# Mutating a nanobody against a DUF4174 protein

## The starting design

The starting design was a 124-residue nanobody directed at a DUF4174 domain-containing protein from Rhodobacterales. All structures and outcomes described here were computed, and none was measured in an experiment.

Target sequence: MTRILAFVLSALIPLSAMAQDTGATDAAPPLIQPATDMTLSGFLWLNRPVVVFADTPNDPRYIDQIAMLRAEAARLTERDVLVLTDTDPGARSPVRQKLRPRGFQIVLIDKDGTVALRRPSPQSVREITRSIDKTPLRQREVEERRAAPSE

Starting nanobody: EVQLVESGGGLVKPGGSLRLSCAASGFTLSTYLSAWFRQAPGKEREFVSAISFGGNTGYADSVKGRFTISRDNAKNSLYLQMNSLRAEDTAVYYCAAVNDLFGNARDPENYDYWGQGTLVTVSS

Predicted starting complex, target first:
Amino acid sequence: MTRILAFVLSALIPLSAMAQDTGATDAAPPLIQPATDMTLSGFLWLNRPVVVFADTPNDPRYIDQIAMLRAEAARLTERDVLVLTDTDPGARSPVRQKLRPRGFQIVLIDKDGTVALRRPSPQSVREITRSIDKTPLRQREVEERRAAPSE
Amino acid sequence: EVQLVESGGGLVKPGGSLRLSCAASGFTLSTYLSAWFRQAPGKEREFVSAISFGGNTGYADSVKGRFTISRDNAKNSLYLQMNSLRAEDTAVYYCAAVNDLFGNARDPENYDYWGQGTLVTVSS
Repeated sequence: MTRILAFVLSALIPLSAMAQDTGATDAAPPLIQPATDMTLSGFLWLNRPVVVFADTPNDPRYIDQIAMLRAEAARLTERDVLVLTDTDPGARSPVRQKLRPRGFQIVLIDKDGTVALRRPSPQSVREITRSIDKTPLRQREVEERRAAPSE
Repeated sequence: EVQLVESGGGLVKPGGSLRLSCAASGFTLSTYLSAWFRQAPGKEREFVSAISFGGNTGYADSVKGRFTISRDNAKNSLYLQMNSLRAEDTAVYYCAAVNDLFGNARDPENYDYWGQGTLVTVSS
């Protein structure tokens, strides 16, 4: 409970700015953040978590994956993606306990809690966004934004 | 002891409205994922709507625009406002909650606490 509230109230860096405008870097949570004590239920109907697991931060697949995500961050942010990282199996984070990865894995979770993609190798932002864009939930988001252009 | 108790069901004509209530005791509802499900005769229990602890909401396609979920934290209660009711909305409506969801929020197997249900009949 407190851990979910801490994410909402004190998201790693920009808590005081969560209500601000177009998400200047000072105003928005960072795209990529450690999973820590966060739970998946804290993201329901708010974000699409992309969880990136490795056994160490030195795993070449992890390093490649993070570089890909940083390089096209705007496309991920447009789809309400937040990237959660877990490179320490010994910390037994809540997301690791729920998803039970082995070695490197990337997992995309849709806004309704559904596991939309799970792969043992790095995925491009194109692959991630295609997986999101095929869902009825994303298609409705896009239609609602067209019908209500003021936000 | 954890309890969820639904109320507000009844008989209503098509196009009418009802408001369902679900009173929670033994836990703080606002710290849980809370949902409404329904089960029509001969059908499986299906998702209607849910509200996260942060206030974000989700709806089944069949009810979006007609139903509104809300929560009153002071009363520890969950509500479902149902407008423009149709015959196919006839069902027993259940309140459900879970502290730490894993998986699809639309799947009833992912919820730990359930009420006994309240019957809504839309006569046509």

Numbering is sequential along each chain rather than by an antibody scheme, and residues belong to the nanobody unless marked as the target's.

The nanobody sat over a hydrophobic patch formed by target loop residues L44 and W45. Its three binding loops all reached this patch: CDR1 through L33, CDR2 through A50 and N56, and CDR3 through L101 and A105. On the neighbouring helices, F53 lay against target S41 and G42, and F102 against target K98 and L99. Salt bridges joined D100 and R106 to target K98 and D112, and framework residues D61 and K64 to target R140 and E144, respectively.

Each variant was made from, and compared with, the best design up to that point, called the parent sequence.

## Variant 1: N104→P

With N104→P in CDR3, predicted binding was reduced. The asparagine had hydrogen-bonded to target T114, whereas the variant could not be placed reliably on the target. Proline cannot donate a hydrogen bond and also restricts the backbone, so either effect may have mattered.

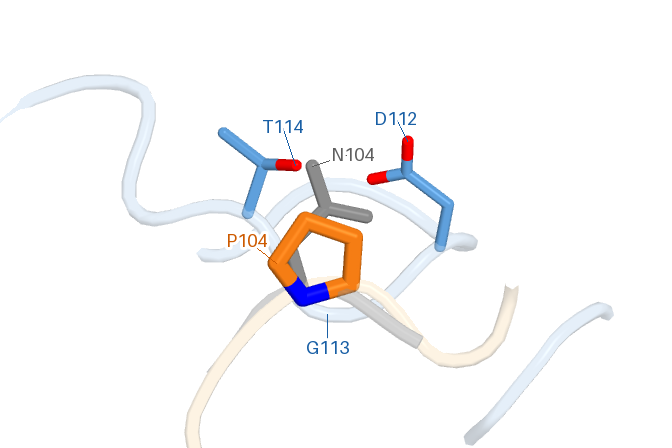
N104→P near target D112, G113 and T114, with the old side chain gray, the new one orange and target residues blue. The close-ups each come from a single predicted structure, whose polar contacts are dashed; the text follows the consensus of the predictions, so the two can differ.

## Variant 2: S52→V/N56→M

The CDR2 pair S52→V/N56→M was predicted to bind worse. S52 had grazed target L44 and N56 had rested on target W45, but no dependable bound structure emerged for their replacements. Adding hydrophobic side chains beside a hydrophobic patch was evidently not enough.

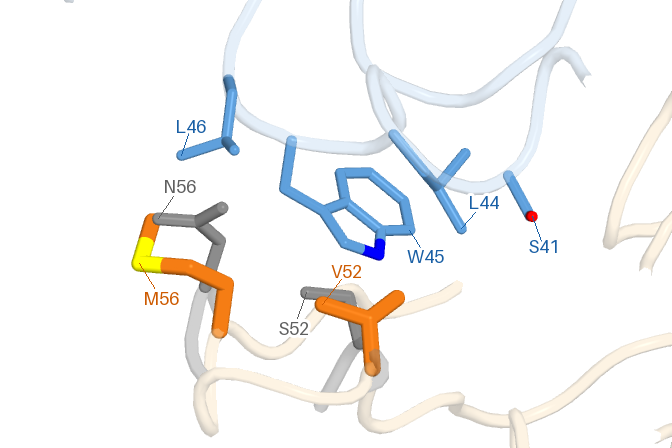
S52→V/N56→M beside target S41, L44, W45 and L46.

## Variant 3: T57→I/L101→T

T57→I/L101→T was expected to give a weaker binder. T57 had only brushed target W45, while L101 had packed against target L44. A polar threonine may have suited that leucine poorly, but the variant's position was uncertain and neither mutation was tested alone.

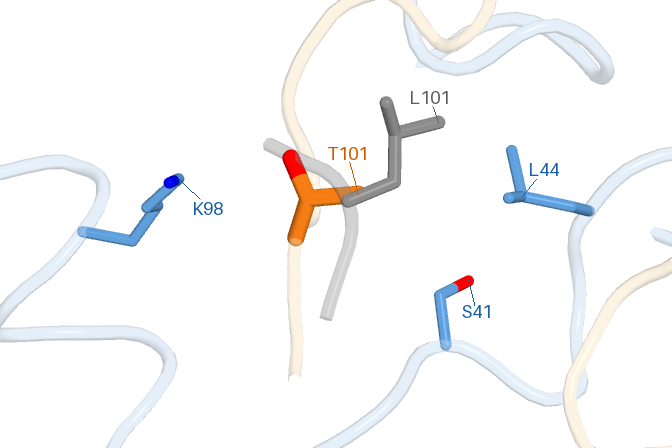
L101→T with target S41, L44 and K98.

## Variant 4: N99→D/R106→T

N99→D/R106→T left predicted binding essentially unchanged, and the parent sequence was kept. These CDR3 positions gave up a faint contact with target S41 and the salt bridge to target D112. Elsewhere, D100 left target T39 and D61 gained packing against target R140. The bridge appeared dispensable, perhaps because water competes well for exposed charges.

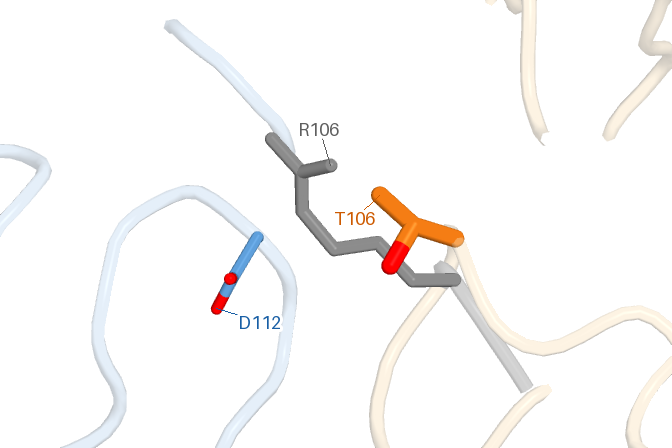
R106→T and target D112.

## Variant 5: F53→N

With F53→N in CDR2, predicted binding was improved, and this variant became the parent sequence. The ring had lain against target S41 and G42; asparagine instead hydrogen-bonded to the backbone of target G42. Glycine leaves its backbone accessible, which plausibly favored a small polar partner. N56 lost its packing on target W45, and K64 no longer sat near the like charge of target R140.

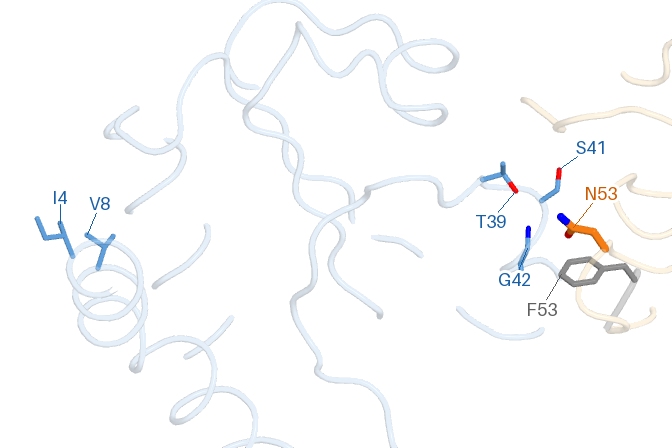
F53→N with target residues including T39, S41 and G42.

## Variant 6: S52→N/N53→L

S52→N/N53→L was predicted to bind far worse. S52 had lightly touched target S41, L44 and W45, and the variant found no convincing orientation. Leucine cannot reproduce the side-chain hydrogen bond from N53 to target G42, although crowding at position 52 could also have contributed.

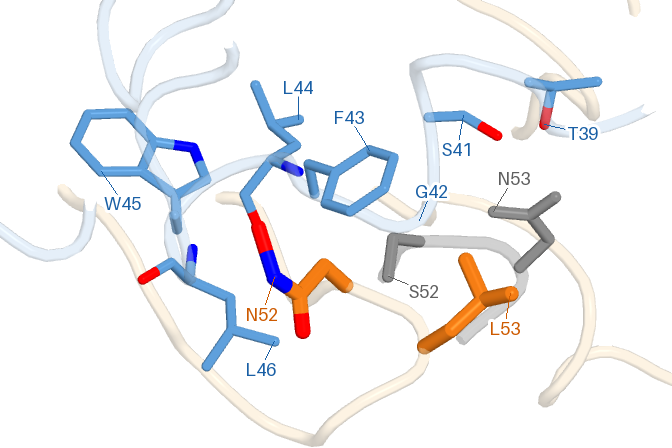
S52→N/N53→L alongside target T39 and S41 through L46.

## Variant 7: G58→D/G103→Y

Predicted binding fell with G58→D/G103→Y. G58 in CDR2 had skimmed target W45, and G103 in CDR3 had skimmed target D112, G113 and T114. The new contacts could not be established, but a tyrosine may have been too large for that close approach between loops.

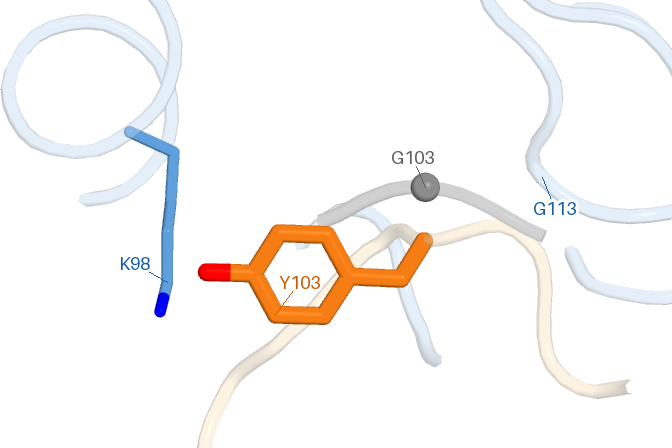
G103→Y near target K98 and G113, with the variant superimposed on its parent's pose.

## Variant 8: G58→N/L101→V

G58→N/L101→V was expected to give a much stronger binder, and both mutations were carried forward. N58 packed against target W45, which glycine had hardly reached. V101 kept the contact with target L44 and packed on target S41, where L101 had made a backbone hydrogen bond.

The neighbours shifted too. N53 gained a hydrogen bond to target S41, N56 traded packing on target L46 for a hydrogen bond to the backbone of target L44, and D100 met target L40. This wider network may explain the gain, which belonged to the pair.

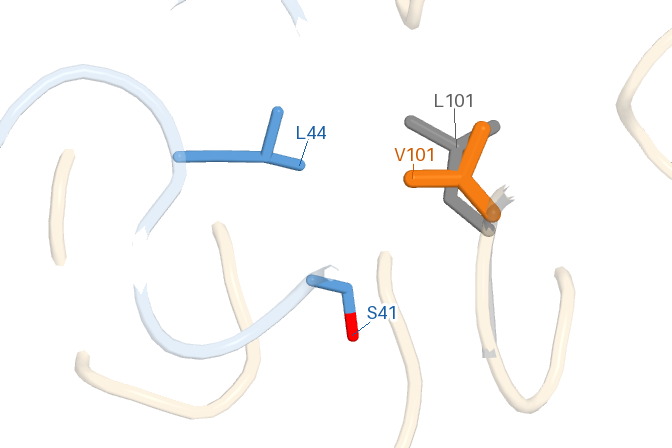
L101→V next to target S41 and L44.

## Variant 9: A105→W

A105→W in CDR3 was predicted to bind about as well as the parent sequence and was not retained. Like alanine, tryptophan packed on target L44 and W45 and hydrogen-bonded to the backbone of target D112. N56 and F102 gained packing while D100 and V101 lost some, so the bulk seemed merely to redistribute contacts.

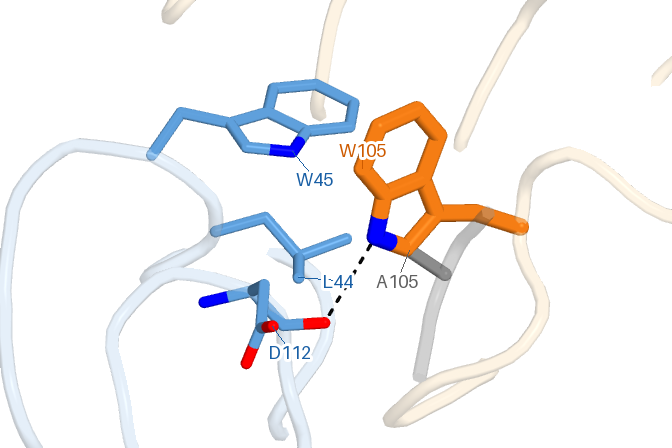
A105→W with target L44, W45 and D112.

## Variant 10: S52→R/F102→D

S52→R/F102→D sharply reduced predicted binding. In the parent sequence, S52 lay against target W45 and F102 against target K98, L99 and V115. The variant had no trustworthy bound arrangement, possibly because burying charges on these largely nonpolar surfaces means stripping away their water.

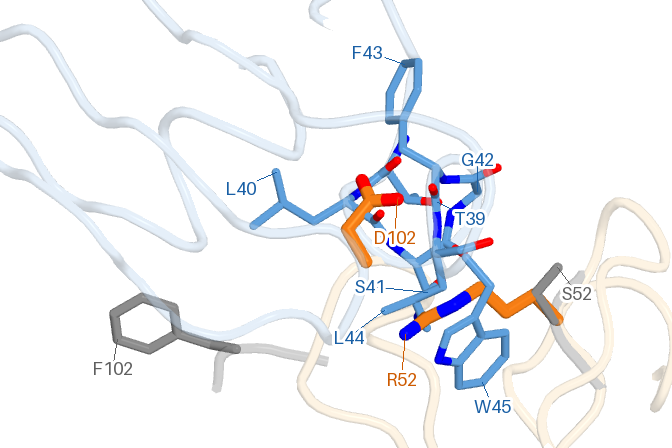
S52→R/F102→D overlaid on the parent's pose, with target T39 through W45.

## Variant 11: F102→W/A105→Q

F102→W/A105→Q was expected to make a far weaker binder. Both CDR3 side chains grew, one facing target K98, L99 and V115, the other target L44 and W45, and the resulting complex was uncertain. Position 105 had already accepted tryptophan, so size there was an unlikely cause. Glutamine's polarity or bulk at 102 remained possible.

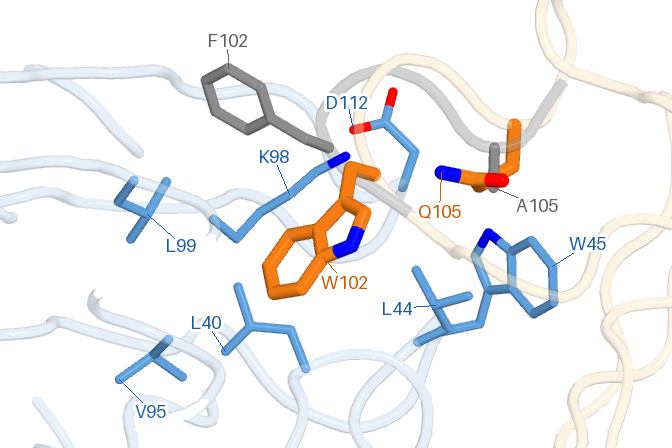
F102→W/A105→Q among target residues including L44, W45, K98, L99 and D112.

## Variant 12: N58→F

The single mutation N58→F was predicted to bind much worse. Phenylalanine still packed on target W45, but N53 lost its hydrogen bonds to target S41 and G42, and D100 left target L40. Salt bridges from K64 to target E144 and from R106 to target D112 did not compensate. The ring may have nudged CDR2 out of register.

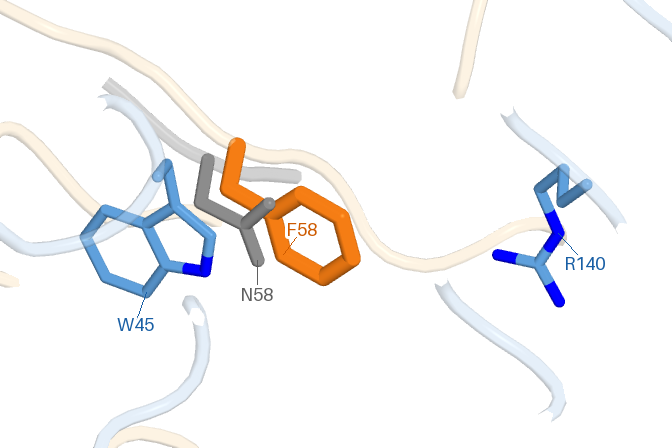
N58→F with target W45 and R140.

## Variant 13: G54→V/F102→A

Predicted binding was greatly improved by G54→V/F102→A, which became the parent sequence. In CDR2, V54 packed on target G42, where glycine had made no lasting contact. A102 kept only target K98 among the ring's former partners, while V101 lost its packing on target S41 and L44, and N104 on target T114. The contacts alone do not explain so large a gain, and neither mutation could be credited separately.

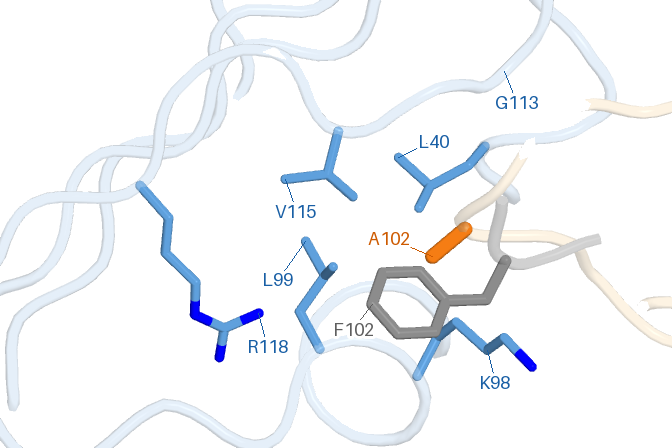
F102→A with target residues including K98, L99 and V115.

## Variant 14: S52→I/G103→F

For S52→I/G103→F, predicted binding was greatly reduced. S52 had lain just within reach of target S41 and W45, and G103 had shared a backbone hydrogen bond with target G113. No reliable placement was found, perhaps because the larger side chains prevented such a close approach.

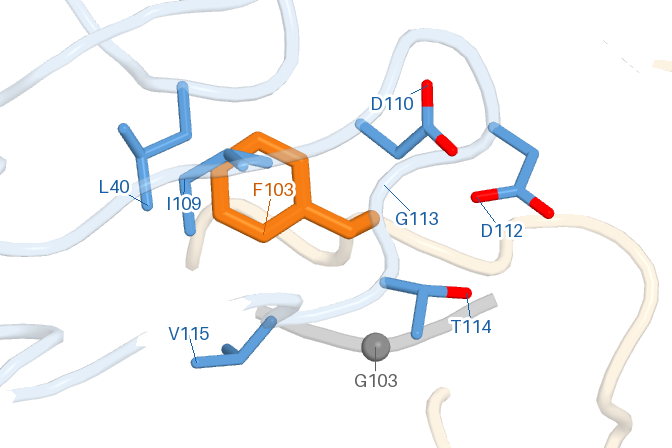
G103→F superimposed on the parent's pose, near target residues including D112 through V115.

## Variant 15: A50→K/N56→F

The CDR2 variant A50→K/N56→F was expected to be a much weaker binder. Both original residues had packed on target W45, and N56 had also touched target L46 and hydrogen-bonded to the backbone of target L44. How the variant sat was unclear, but lysine may have crowded the patch, and phenylalanine lacks asparagine's hydrogen-bonding amide.

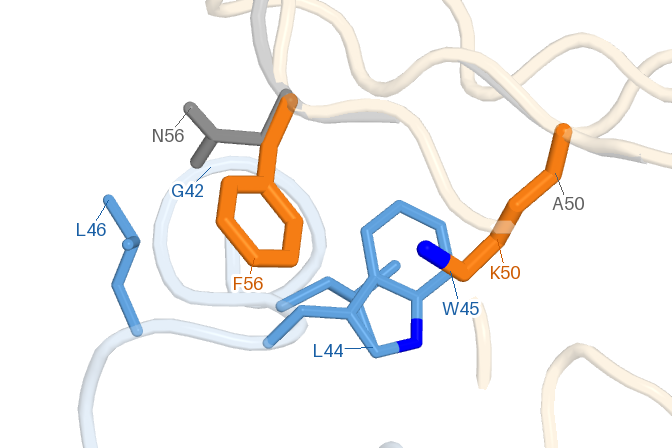
A50→K/N56→F overlaid on the parent's pose, with target G42, L44, W45 and L46.

## The final design

The best design was variant 13, which carried F53→N/G54→V/G58→N/L101→V/F102→A. It was predicted to bind far better than the start, and its interface was modelled with confidence.

Final nanobody: EVQLVESGGGLVKPGGSLRLSCAASGFTLSTYLSAWFRQAPGKEREFVSAISNVGNTNYADSVKGRFTISRDNAKNSLYLQMNSLRAEDTAVYYCAAVNDVAGNARDPENYDYWGQGTLVTVSS

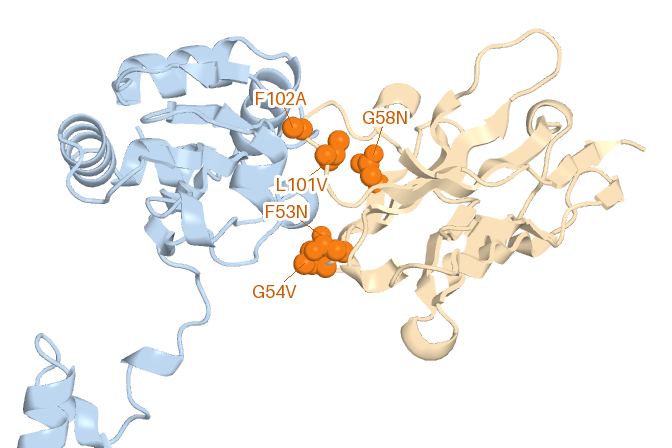
The final complex, with the target pale blue, the nanobody pale orange and side chains that differ from the start as orange spheres.

## What this target wants from a binder

The predictions favored modest side chains around target L44 and W45: nonpolar L33, A50 and A105, with asparagines at 56 and 58. They favored a polar amide at 53, which finally hydrogen-bonded to target T39, S41 and G42, with V54 packing alongside. In CDR3, D100 hydrogen-bonded to the backbone of target L40 and S41, while G103 and A105 paired backbone to backbone with target G113 and D112. Alanine sufficed at 102 in the company of V54, and the R106 salt bridge appeared optional.

The predictions disfavored proline at 104 and phenylalanine at 58, each tested alone. On the less direct evidence of paired mutations, they also argued against enlarging S52 or G103, placing a charge at 50 or 102, putting tryptophan at 102, or making N53 or N56 hydrophobic. Overall, they favored compact residues that let the loops reach the target's backbone.